The starting design was a 125-residue nanobody directed against a YdaS family helix-turn-helix protein from Burkholderiales. All structures and binding outcomes described here were computed rather than measured. Residues are numbered sequentially along each chain, without an antibody numbering scheme.

Target sequence: MSTHNPSVPAIQEAIRRAGGTQSALARLLGKKQPHIYKWLHSRNPLRPENCRAIELATGVRRQDLRPDDWWVHWPELAAPAQTPTQEAEHA

Starting nanobody: QVQLQESGGGTVQPGGSLKLSCSAAPESSFIINSMGWFRQAPGQEREFVAGISWRSGSTYYADSVKGRFTISRDNAMNAVYLQMNSVKAEDTAVYYCAASVRRRGSSYPYSELYWGQGTQVTVSS

Modelled complex:
């Protein structure tokens, strides 16, 4: 997979969860299929607002959609756990 | 697992400079996405300071440190550095190294966050 856009693997997982097609993900997001195509072929990581939209629609986390810099946009997600939190932990 | 070890903390006068270092020791099954620094002053929430993407070298800074702090990396040593220049009293905090990592070979690259134990920086006259 391209190393120029680190969002692509997580977008592909969102597509899988939506039903396996770009059109299915587009429908969940209230967008058209060319938006998804553009995201997959962009040289830039997915914009933060679209990361939130995908997370809400599919459960794919913002941290995985922007793995290089999510802590810049959502530093509250980096808070150290004092006890196991309500947020899911994949181990 | 990923183990992080910070060093370089200490006392520095306002306007002075200090360099923090952090080395990562990831198990072979992990790939580093990015590393960075957060800080926490007494009674305050932990806040982002600077980060660097491991693959691209792109750097990110909190507005409060732009122009004064520089983050850099040494990929061969799995190390990240924070050069702190023109320090101010408000830079006094415990500085934490952080690493965002993923498991090698996973079809879904789930990001995990690891922290160091922290190193104290004190800016005092």
């Amino acid at each position: 997979m391209s190393t120029h856009n680190p969002s692509v693997p997580a977008i592909q997982e969102a597509i899988r969860r939506a039903g396996g097609t770009q059109s299915a993900l587009a429908r969940l997001l209230g967008k058209k299929q060319p938006h998804i195509y553009k995201w997959l072929h962009s040289r830039n990581p997915l914009r933060p607002e679209n990361c939130r939209a995908i997370e809400l629609a599919t459960g794919v986390r913002r941290q995985d959609l922007r793995p290089d810099d999510w802590w810049v946009h959502w530093p509250e997600l980096a808070a150290p756990a004092q006890t196991p939190t309500q947020e899911a932990e994949h181990a | 697992q990923v183990q992080l070890q910070e060093s370089g903390g200490g006392t520095v006068q306002p306007g002075g400079s200090l360099k923090l270092s952090c080395s990562a020791a990831p198990e072979s099954s992990f790939i580093i996405n990015s590393m960075g620094w957060f800080r926490q002053a007494p009674g305050q929430e932990r806040e982002f300071v600077a980060g660097i993407s491991w693959r691209s070298g792109s750097t990110y800074y909190a507005d409060s440190v732009k122009g004064r702090f520089t983050i850099s990396r040494d990929n061969a040593m799995n190390a990240v550095y924070l050069q702190m220049n023109s320090v101010k009293a408000e830079d006094t905090a415990v500085y934490y190294c952080a690493a965002s990592v993923r498991r090698r070979g996973s079809s879904y690259p789930y990001s995990e966050l690891y922290w160091g134990q922290g190193t104290q920086v004190t800016v005092s006259s």

The nanobody lay mainly against the target's C-terminal region. Its CDR3 residues Tyr108 to Ser111 met target Arg61, Gln63 and Asp64 and reached an N-terminal helix, while CDR1 and CDR2 contacted the target loop from Pro67 to Asp69. Residues of CDR1, CDR3 and the framework gathered around target Trp71. Each variant was built on and compared with the best design so far, termed the template.

## Variant 1: positions 108 and 113

Our model suggested that mutating tyrosine 108 to glycine and leucine 113 to serine hindered recognition of the target. Tyr108 had packed against target Ala10, Glu13, Val60 and Asp64, also hydrogen bonding to the last, whereas glycine made no lasting contact. Leu113 had rested on target Trp70, Trp71 and Ala78, but serine only grazed Trp70. Both mutations probably left hydrophobic surface uncovered.

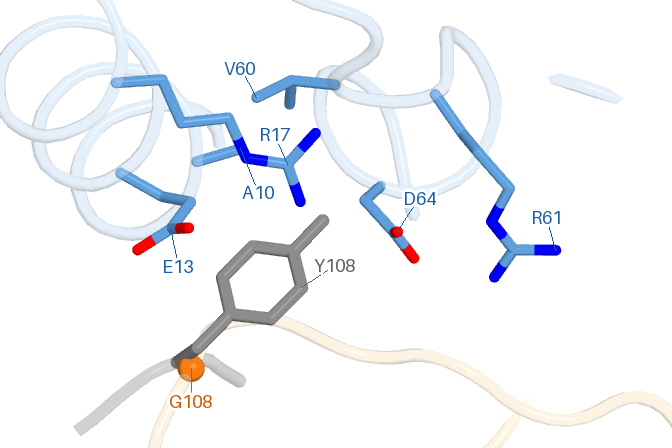
Tyrosine 108 to glycine near target Ala10, Glu13, Val60 and Asp64, with the old side chain gray, the new one orange and the target blue. Throughout, dashed lines are the polar contacts of just the one model drawn; the text follows the consensus of the predictions, so the two can differ.

## Variant 2: positions 110 and 113

Changing tyrosine 110 to phenylalanine and leucine 113 to proline was thought to leave the binder less able to bind. Phenylalanine still lay against target Arg61 but lacked the hydroxyl that had hydrogen bonded to it. Proline kept target Trp70 and Ala78 but lost Trp71. Either loss could have been responsible.

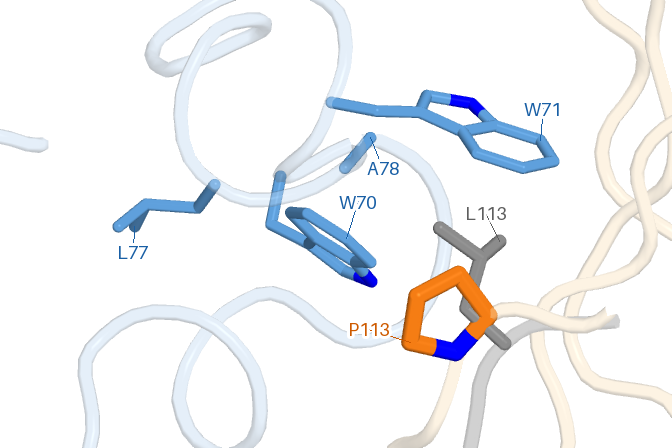
Leucine 113 to proline, with target Trp70, Trp71 and Ala78.

## Variant 3: positions 55 and 109

With arginine 55 changed to leucine and proline 109 to lysine, predicted affinity fell sharply. Arg55 had only brushed target His4, and leucine made no sustained contact. Lysine gave up the proline's packing on target Pro9 and scarcely reached Asp64, while binder Ala98 left target Trp71. Proline may have helped to shape CDR3, although its effect was not isolated.

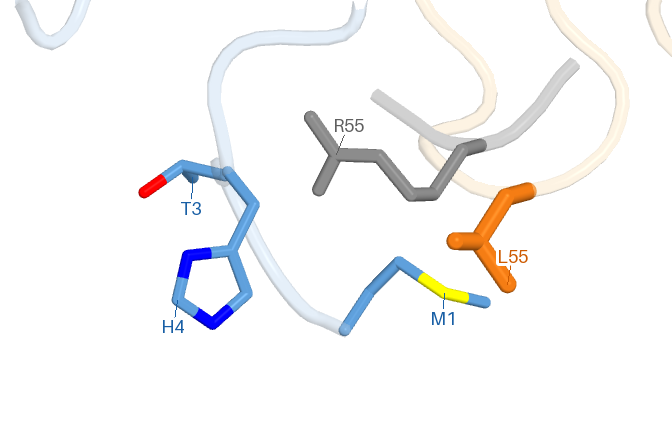
Arginine 55 to leucine, with target Met1, Thr3 and His4.

## Variant 4: positions 34 and 98

Modelling indicated that serine 34 to leucine with alanine 98 to leucine impaired recognition. Leu34 retained packing on target Asp68 and Trp71 but could not reproduce serine's hydrogen bond to the Asp68 backbone, which binder Ser53 now engaged. Leu98 still met Trp71, but binder Ser100 no longer did, suggesting crowding around the indole.

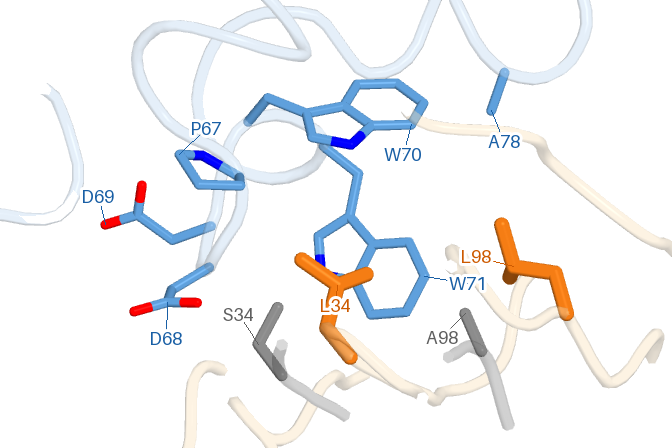
Serine 34 and alanine 98 to leucine, with target Asp68, Trp70 and Trp71.

## Variant 5: positions 34 and 113

The variant carrying serine 34 to arginine and leucine 113 to methionine was expected to bind much less well. No reliable complex emerged, so new contacts could not be assigned. Both original residues had bordered target Trp71, and arginine may have been too long for the space serine occupied.

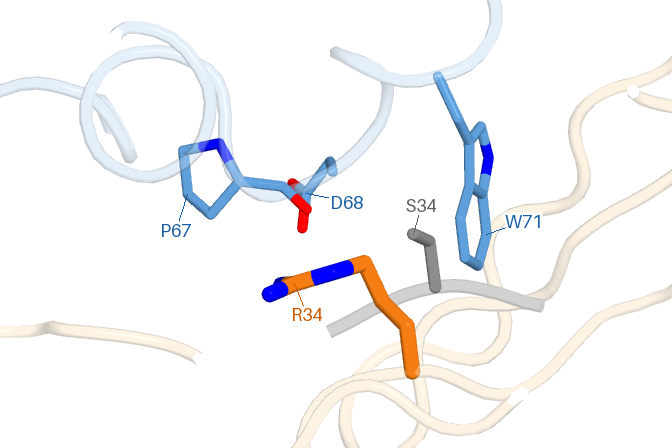
Serine 34 to arginine, with target Pro67, Asp68 and Trp71.

## Variant 6: positions 98 and 111

With alanine 98 changed to proline and serine 111 to methionine, predicted affinity rose. Proline kept the contact with target Trp71 and may have stiffened the base of CDR3. Methionine lost serine's hydrogen bonds to target Asp64 and the Gln63 backbone, but preserved its main-chain bonds to Arg61 and Asp64 and added packing on Pro67. Binder Asn33 also gained a hydrogen bond to target Asp68, and binder Arg55 settled against target His4. This variant became the template.

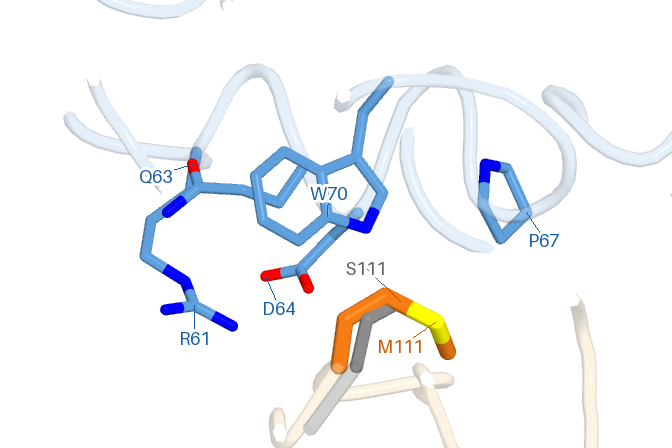
Serine 111 to methionine, with target Arg61, Gln63, Asp64 and Pro67.

## Variant 7: positions 111 and 113

Our model suggested that methionine 111 to isoleucine with leucine 113 to tyrosine severely hindered recognition. Isoleucine kept the main-chain bonds but packed on target Asp64 in place of Gln63. Tyrosine retained only target Trp70, losing Trp71 and Ala78, perhaps because a flat ring fitted less well than leucine. The recently gained contacts of binder Asn33 and Arg55 also disappeared.

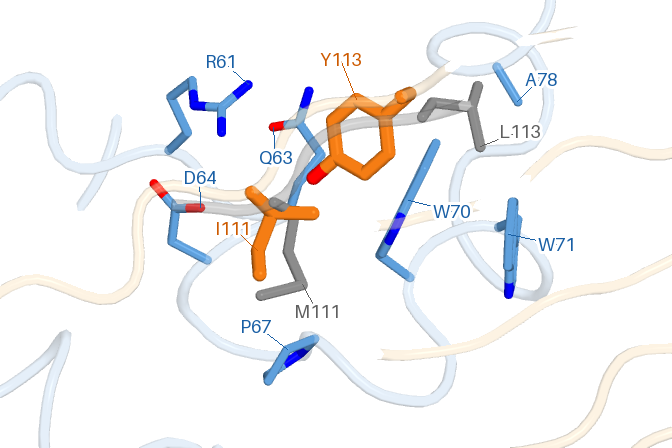
Methionine 111 to isoleucine and leucine 113 to tyrosine, with target Gln63, Asp64, Trp70, Trp71 and Ala78.

## Variant 8: positions 53 and 99

Mutating serine 53 to glycine and alanine 99 to leucine was thought to leave the binder less able to bind. Position 53 touched target Asp68 only lightly before and after, and leucine lost alanine's marginal contact with target Trp71. The cost may have been indirect, since binder Asn33 and Tyr60 lost their hydrogen bonds to target Asp68 and Asp69, respectively.

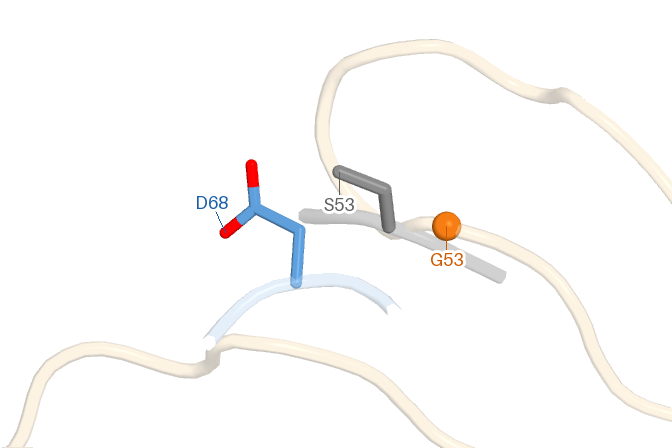
Serine 53 to glycine, with target Asp68.

## Variant 9: positions 34 and 51

With serine 34 changed to alanine and glycine 51 to serine, computed affinity increased. Alanine kept its packing on target Trp71 but relinquished Asp68, whose backbone now hydrogen bonded to binder Ser53. Where glycine had made no stable contact, Ser51 both packed against Trp71 and hydrogen bonded to it. A small hydroxyl side chain plausibly suited the polar edge of the indole. Both mutations were carried into the template.

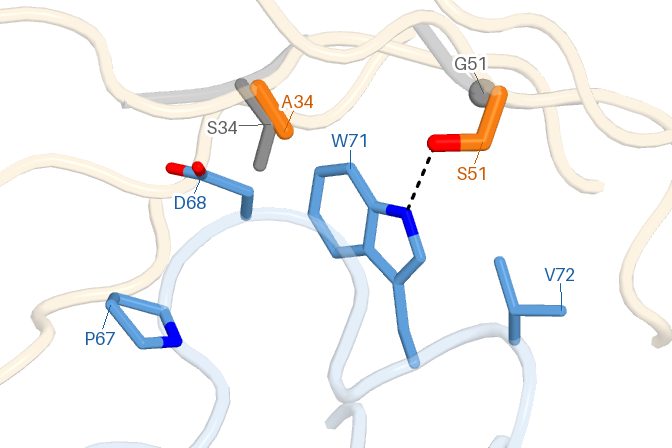
Serine 34 to alanine and glycine 51 to serine, with target Asp68, Trp71 and Val72.

## Variant 10: positions 98 and 109

Modelling indicated that proline 98 to tryptophan with proline 109 to leucine greatly impaired recognition. The prolines had packed on target Trp71 and Pro9, respectively, and the variant could not be placed with confidence. Tryptophan may have overfilled its site, and replacing both prolines may have loosened CDR3.

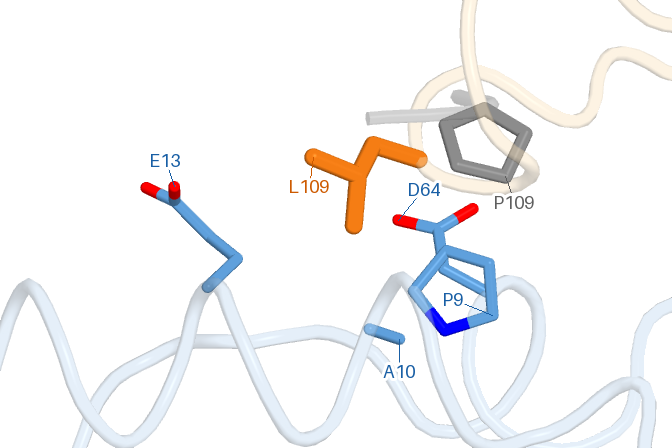
Proline 109 to leucine, laid onto the template's pose, with target Pro9, Ala10 and Glu13.

## Variant 11: positions 98 and 108

The variant combining proline 98 to arginine and tyrosine 108 to valine was expected to bind far less well. Again, no dependable binding mode was found. Arginine would have brought bulk and charge beside target Trp71, while valine lacked the reach and hydroxyl with which tyrosine had spanned target Ala10, Glu13, Val60 and Asp64.

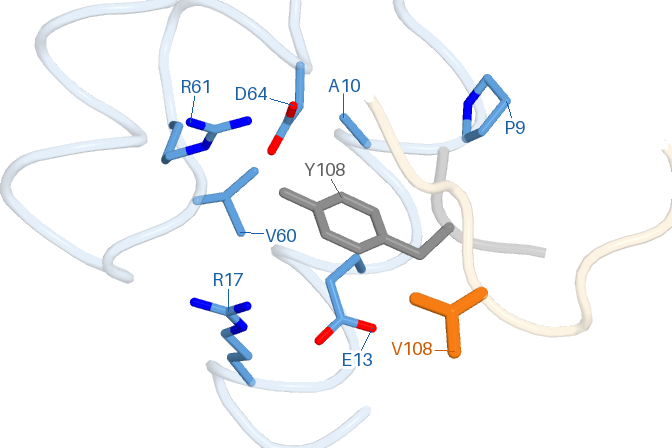
Tyrosine 108 to valine, laid onto the template's pose, with target Ala10, Glu13, Val60 and Asp64.

## Variant 12: positions 98 and 108

With proline 98 changed to aspartate and tyrosine 108 to tryptophan, predicted affinity dropped steeply. The nanobody adopted a different orientation, in which Asp98 formed a salt bridge with target Arg16 and Trp108 lay on target His4. These contacts replaced those with target Trp71 and the patch around Asp64, suggesting that the original site could not accommodate the pair.

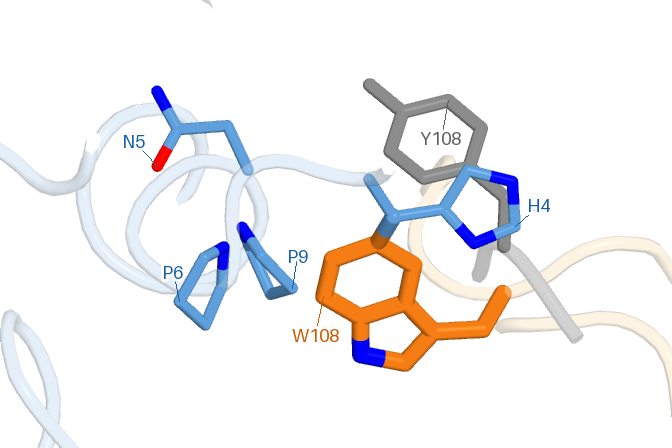
Tyrosine 108 to tryptophan, with the old binder laid onto the new pose beside target His4, Asn5, Pro6 and Pro9.

## Variant 13: positions 110 and 111

Our model suggested that tyrosine 110 to arginine with methionine 111 to serine enhanced recognition. Arginine still packed on target Arg61, without tyrosine's hydrogen bond, and formed a salt bridge with target Asp64 that may have outweighed the repulsion between the two arginines. Serine gave up target Pro67 but recovered the hydrogen bond to the Gln63 backbone. This variant became the template.

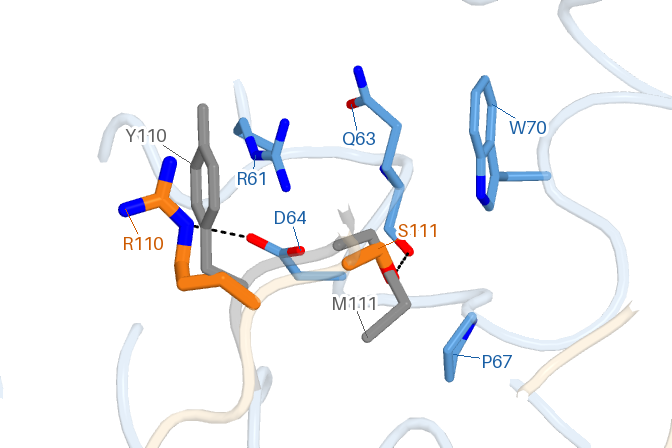
Tyrosine 110 to arginine and methionine 111 to serine, with target Arg61, Gln63, Asp64 and Pro67.

## Variant 14: positions 100 and 111

Changing serine 100 to arginine and serine 111 to aspartate was thought to leave the binder much less able to bind. No credible complex was obtained. Ser100 had hydrogen bonded to target Trp70 and packed on Trp71, where arginine probably lacked room. Aspartate at 111 would have placed a negative charge near target Asp64.

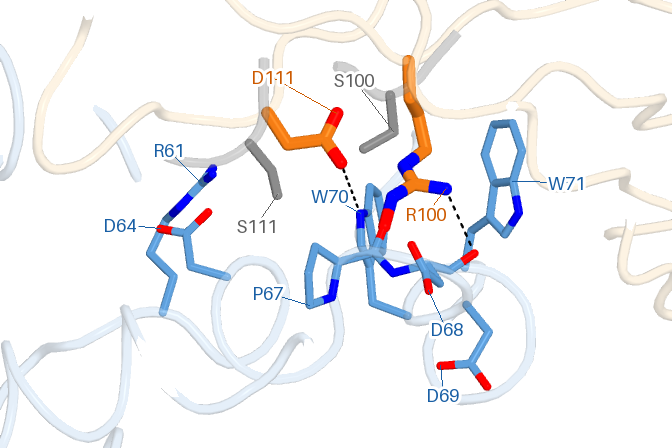
Serine 100 to arginine and serine 111 to aspartate, with target Asp64, Trp70 and Trp71.

## Variant 15: positions 51 and 98

With serine 51 returned to glycine and proline 98 to alanine, modelled affinity fell. Glycine forfeited both the hydrogen bond and the packing with target Trp71, whereas alanine still touched that residue and binder Phe48 regained contact with it. The contacts pointed to the loss of Ser51, although a more flexible CDR3 could also have contributed.

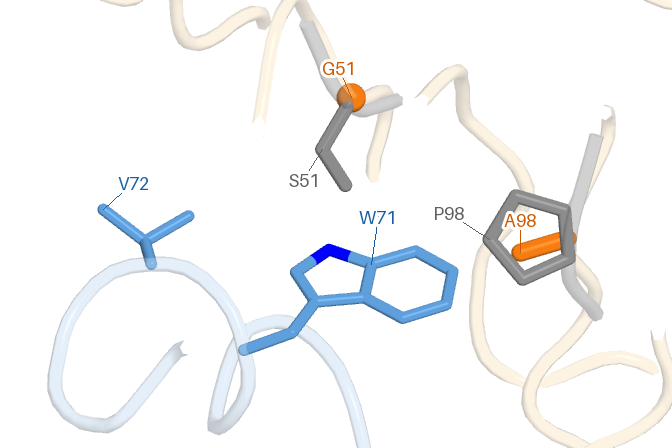
Serine 51 to glycine and proline 98 to alanine, with target Trp71 and Val72.

## Variant 16: positions 34 and 51

Modelling indicated that alanine 34 to tryptophan with serine 51 to isoleucine strongly hindered recognition. The position of the binder could not be established. Both small residues had lain against target Trp71, so their larger replacements probably obstructed its pocket, and isoleucine could not supply serine's hydrogen bond.

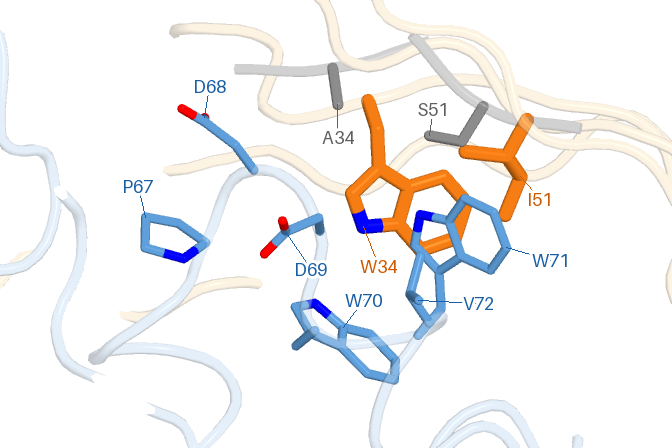
Alanine 34 to tryptophan and serine 51 to isoleucine, with target Asp68, Trp71 and Val72.

## Variant 17: positions 53 and 108

The variant carrying serine 53 to aspartate and tyrosine 108 to lysine was expected to bind far less well. Aspartate replaced a hydrogen bond to the backbone of target Asp68 with a like charge close to that residue. Lysine packed only on target Pro9, abandoning all of tyrosine's contacts, and binder Arg110 lost its salt bridge with target Asp64. Repulsion and lost packing may both have contributed.

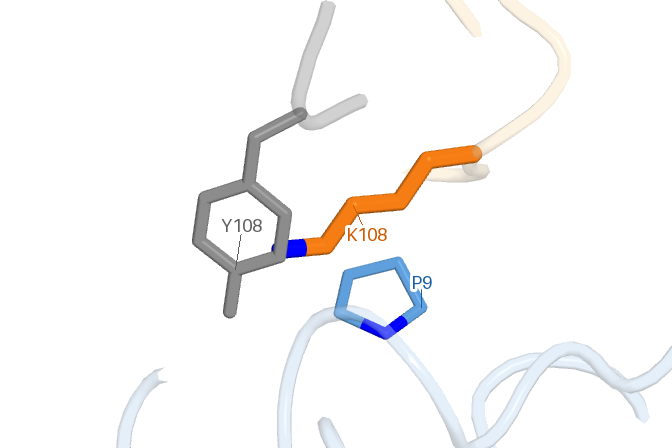
Tyrosine 108 to lysine, with the old binder laid onto the new pose beside target Pro9.

## Variant 18: positions 51 and 107

With serine 51 changed to valine and serine 107 to proline, predicted affinity fell markedly. Valine packed on target Trp71 and Val72 but could not hydrogen bond, and proline lost a faint contact with target Pro9. Binder Ser100 also lost its hydrogen bond to target Trp70. Extra hydrophobic contact apparently did not compensate, although proline may also have distorted CDR3.

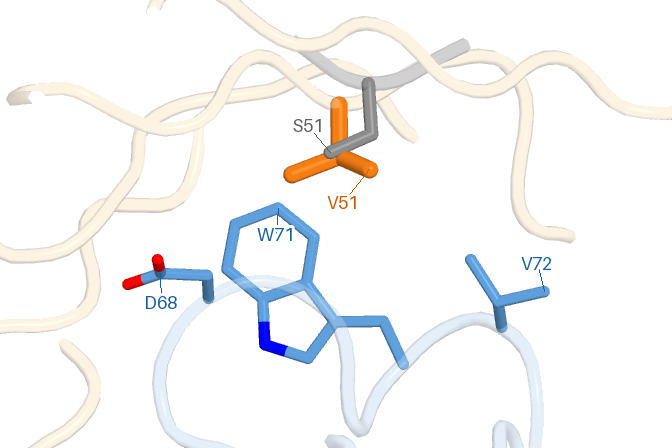
Serine 51 to valine, with target Asp68, Trp71 and Val72.

## Variant 19: positions 34 and 110

Our model suggested that returning alanine 34 to serine and arginine 110 to tyrosine hindered recognition. Serine regained its hydrogen bond to the backbone of target Asp68 but lost the packing on Trp71. Tyrosine lay against target Arg61 without the salt bridge to Asp64. These losses seemed to outweigh the restored bond and the relief of charge repulsion.

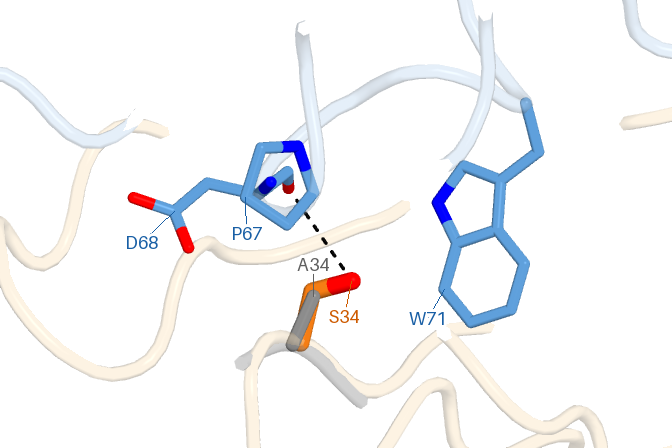
Alanine 34 to serine, with target Pro67, Asp68 and Trp71.

## The final design and the target's preferences

Variant 13 was the best design overall and was predicted to bind far better than the starting nanobody, with a confidently modelled interface. It carried serine 34 to alanine, glycine 51 to serine, alanine 98 to proline and tyrosine 110 to arginine.

Final sequence: QVQLQESGGGTVQPGGSLKLSCSAAPESSFIINAMGWFRQAPGQEREFVASISWRSGSTYYADSVKGRFTISRDNAMNAVYLQMNSVKAEDTAVYYCPASVRRRGSSYPRSELYWGQGTQVTVSS

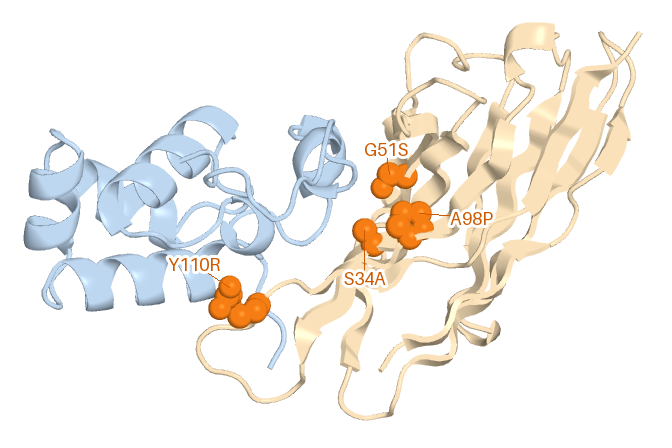
The final complex, with the target pale blue, the binder pale orange and the side chains that differ from the start as orange spheres.

Because mutations were always made in pairs, the preferences at individual positions remained inferences. The predictions favored a close-fitting pocket for target Trp71, lined by compact binder residues: Ala34, Pro98, Ser51 with its hydrogen bond to Trp71, and Ser100 with its bond to Trp70. Binder Leu113 and Phe38 added hydrophobic cover extending to target Ala78.

At a second patch, the predictions favored binder Tyr108 spanning target Ala10, Glu13, Val60 and Asp64, Pro109 against target Pro9, and Arg110 paired with target Asp64. Position 111 hydrogen bonded through its main chain and accepted serine or methionine. Along the acidic loop, the binder's neutral hydroxyl residues Ser53 and Tyr60 engaged target Asp68 and Asp69.

The predictions disfavored bulky or charged side chains at binder positions 34, 98 and 100, loss of the hydroxyl at 51, and aspartate at 53 or 111, close to the target's own aspartates. Every variant that replaced Tyr108, Pro109 or Leu113 was also predicted to bind less well.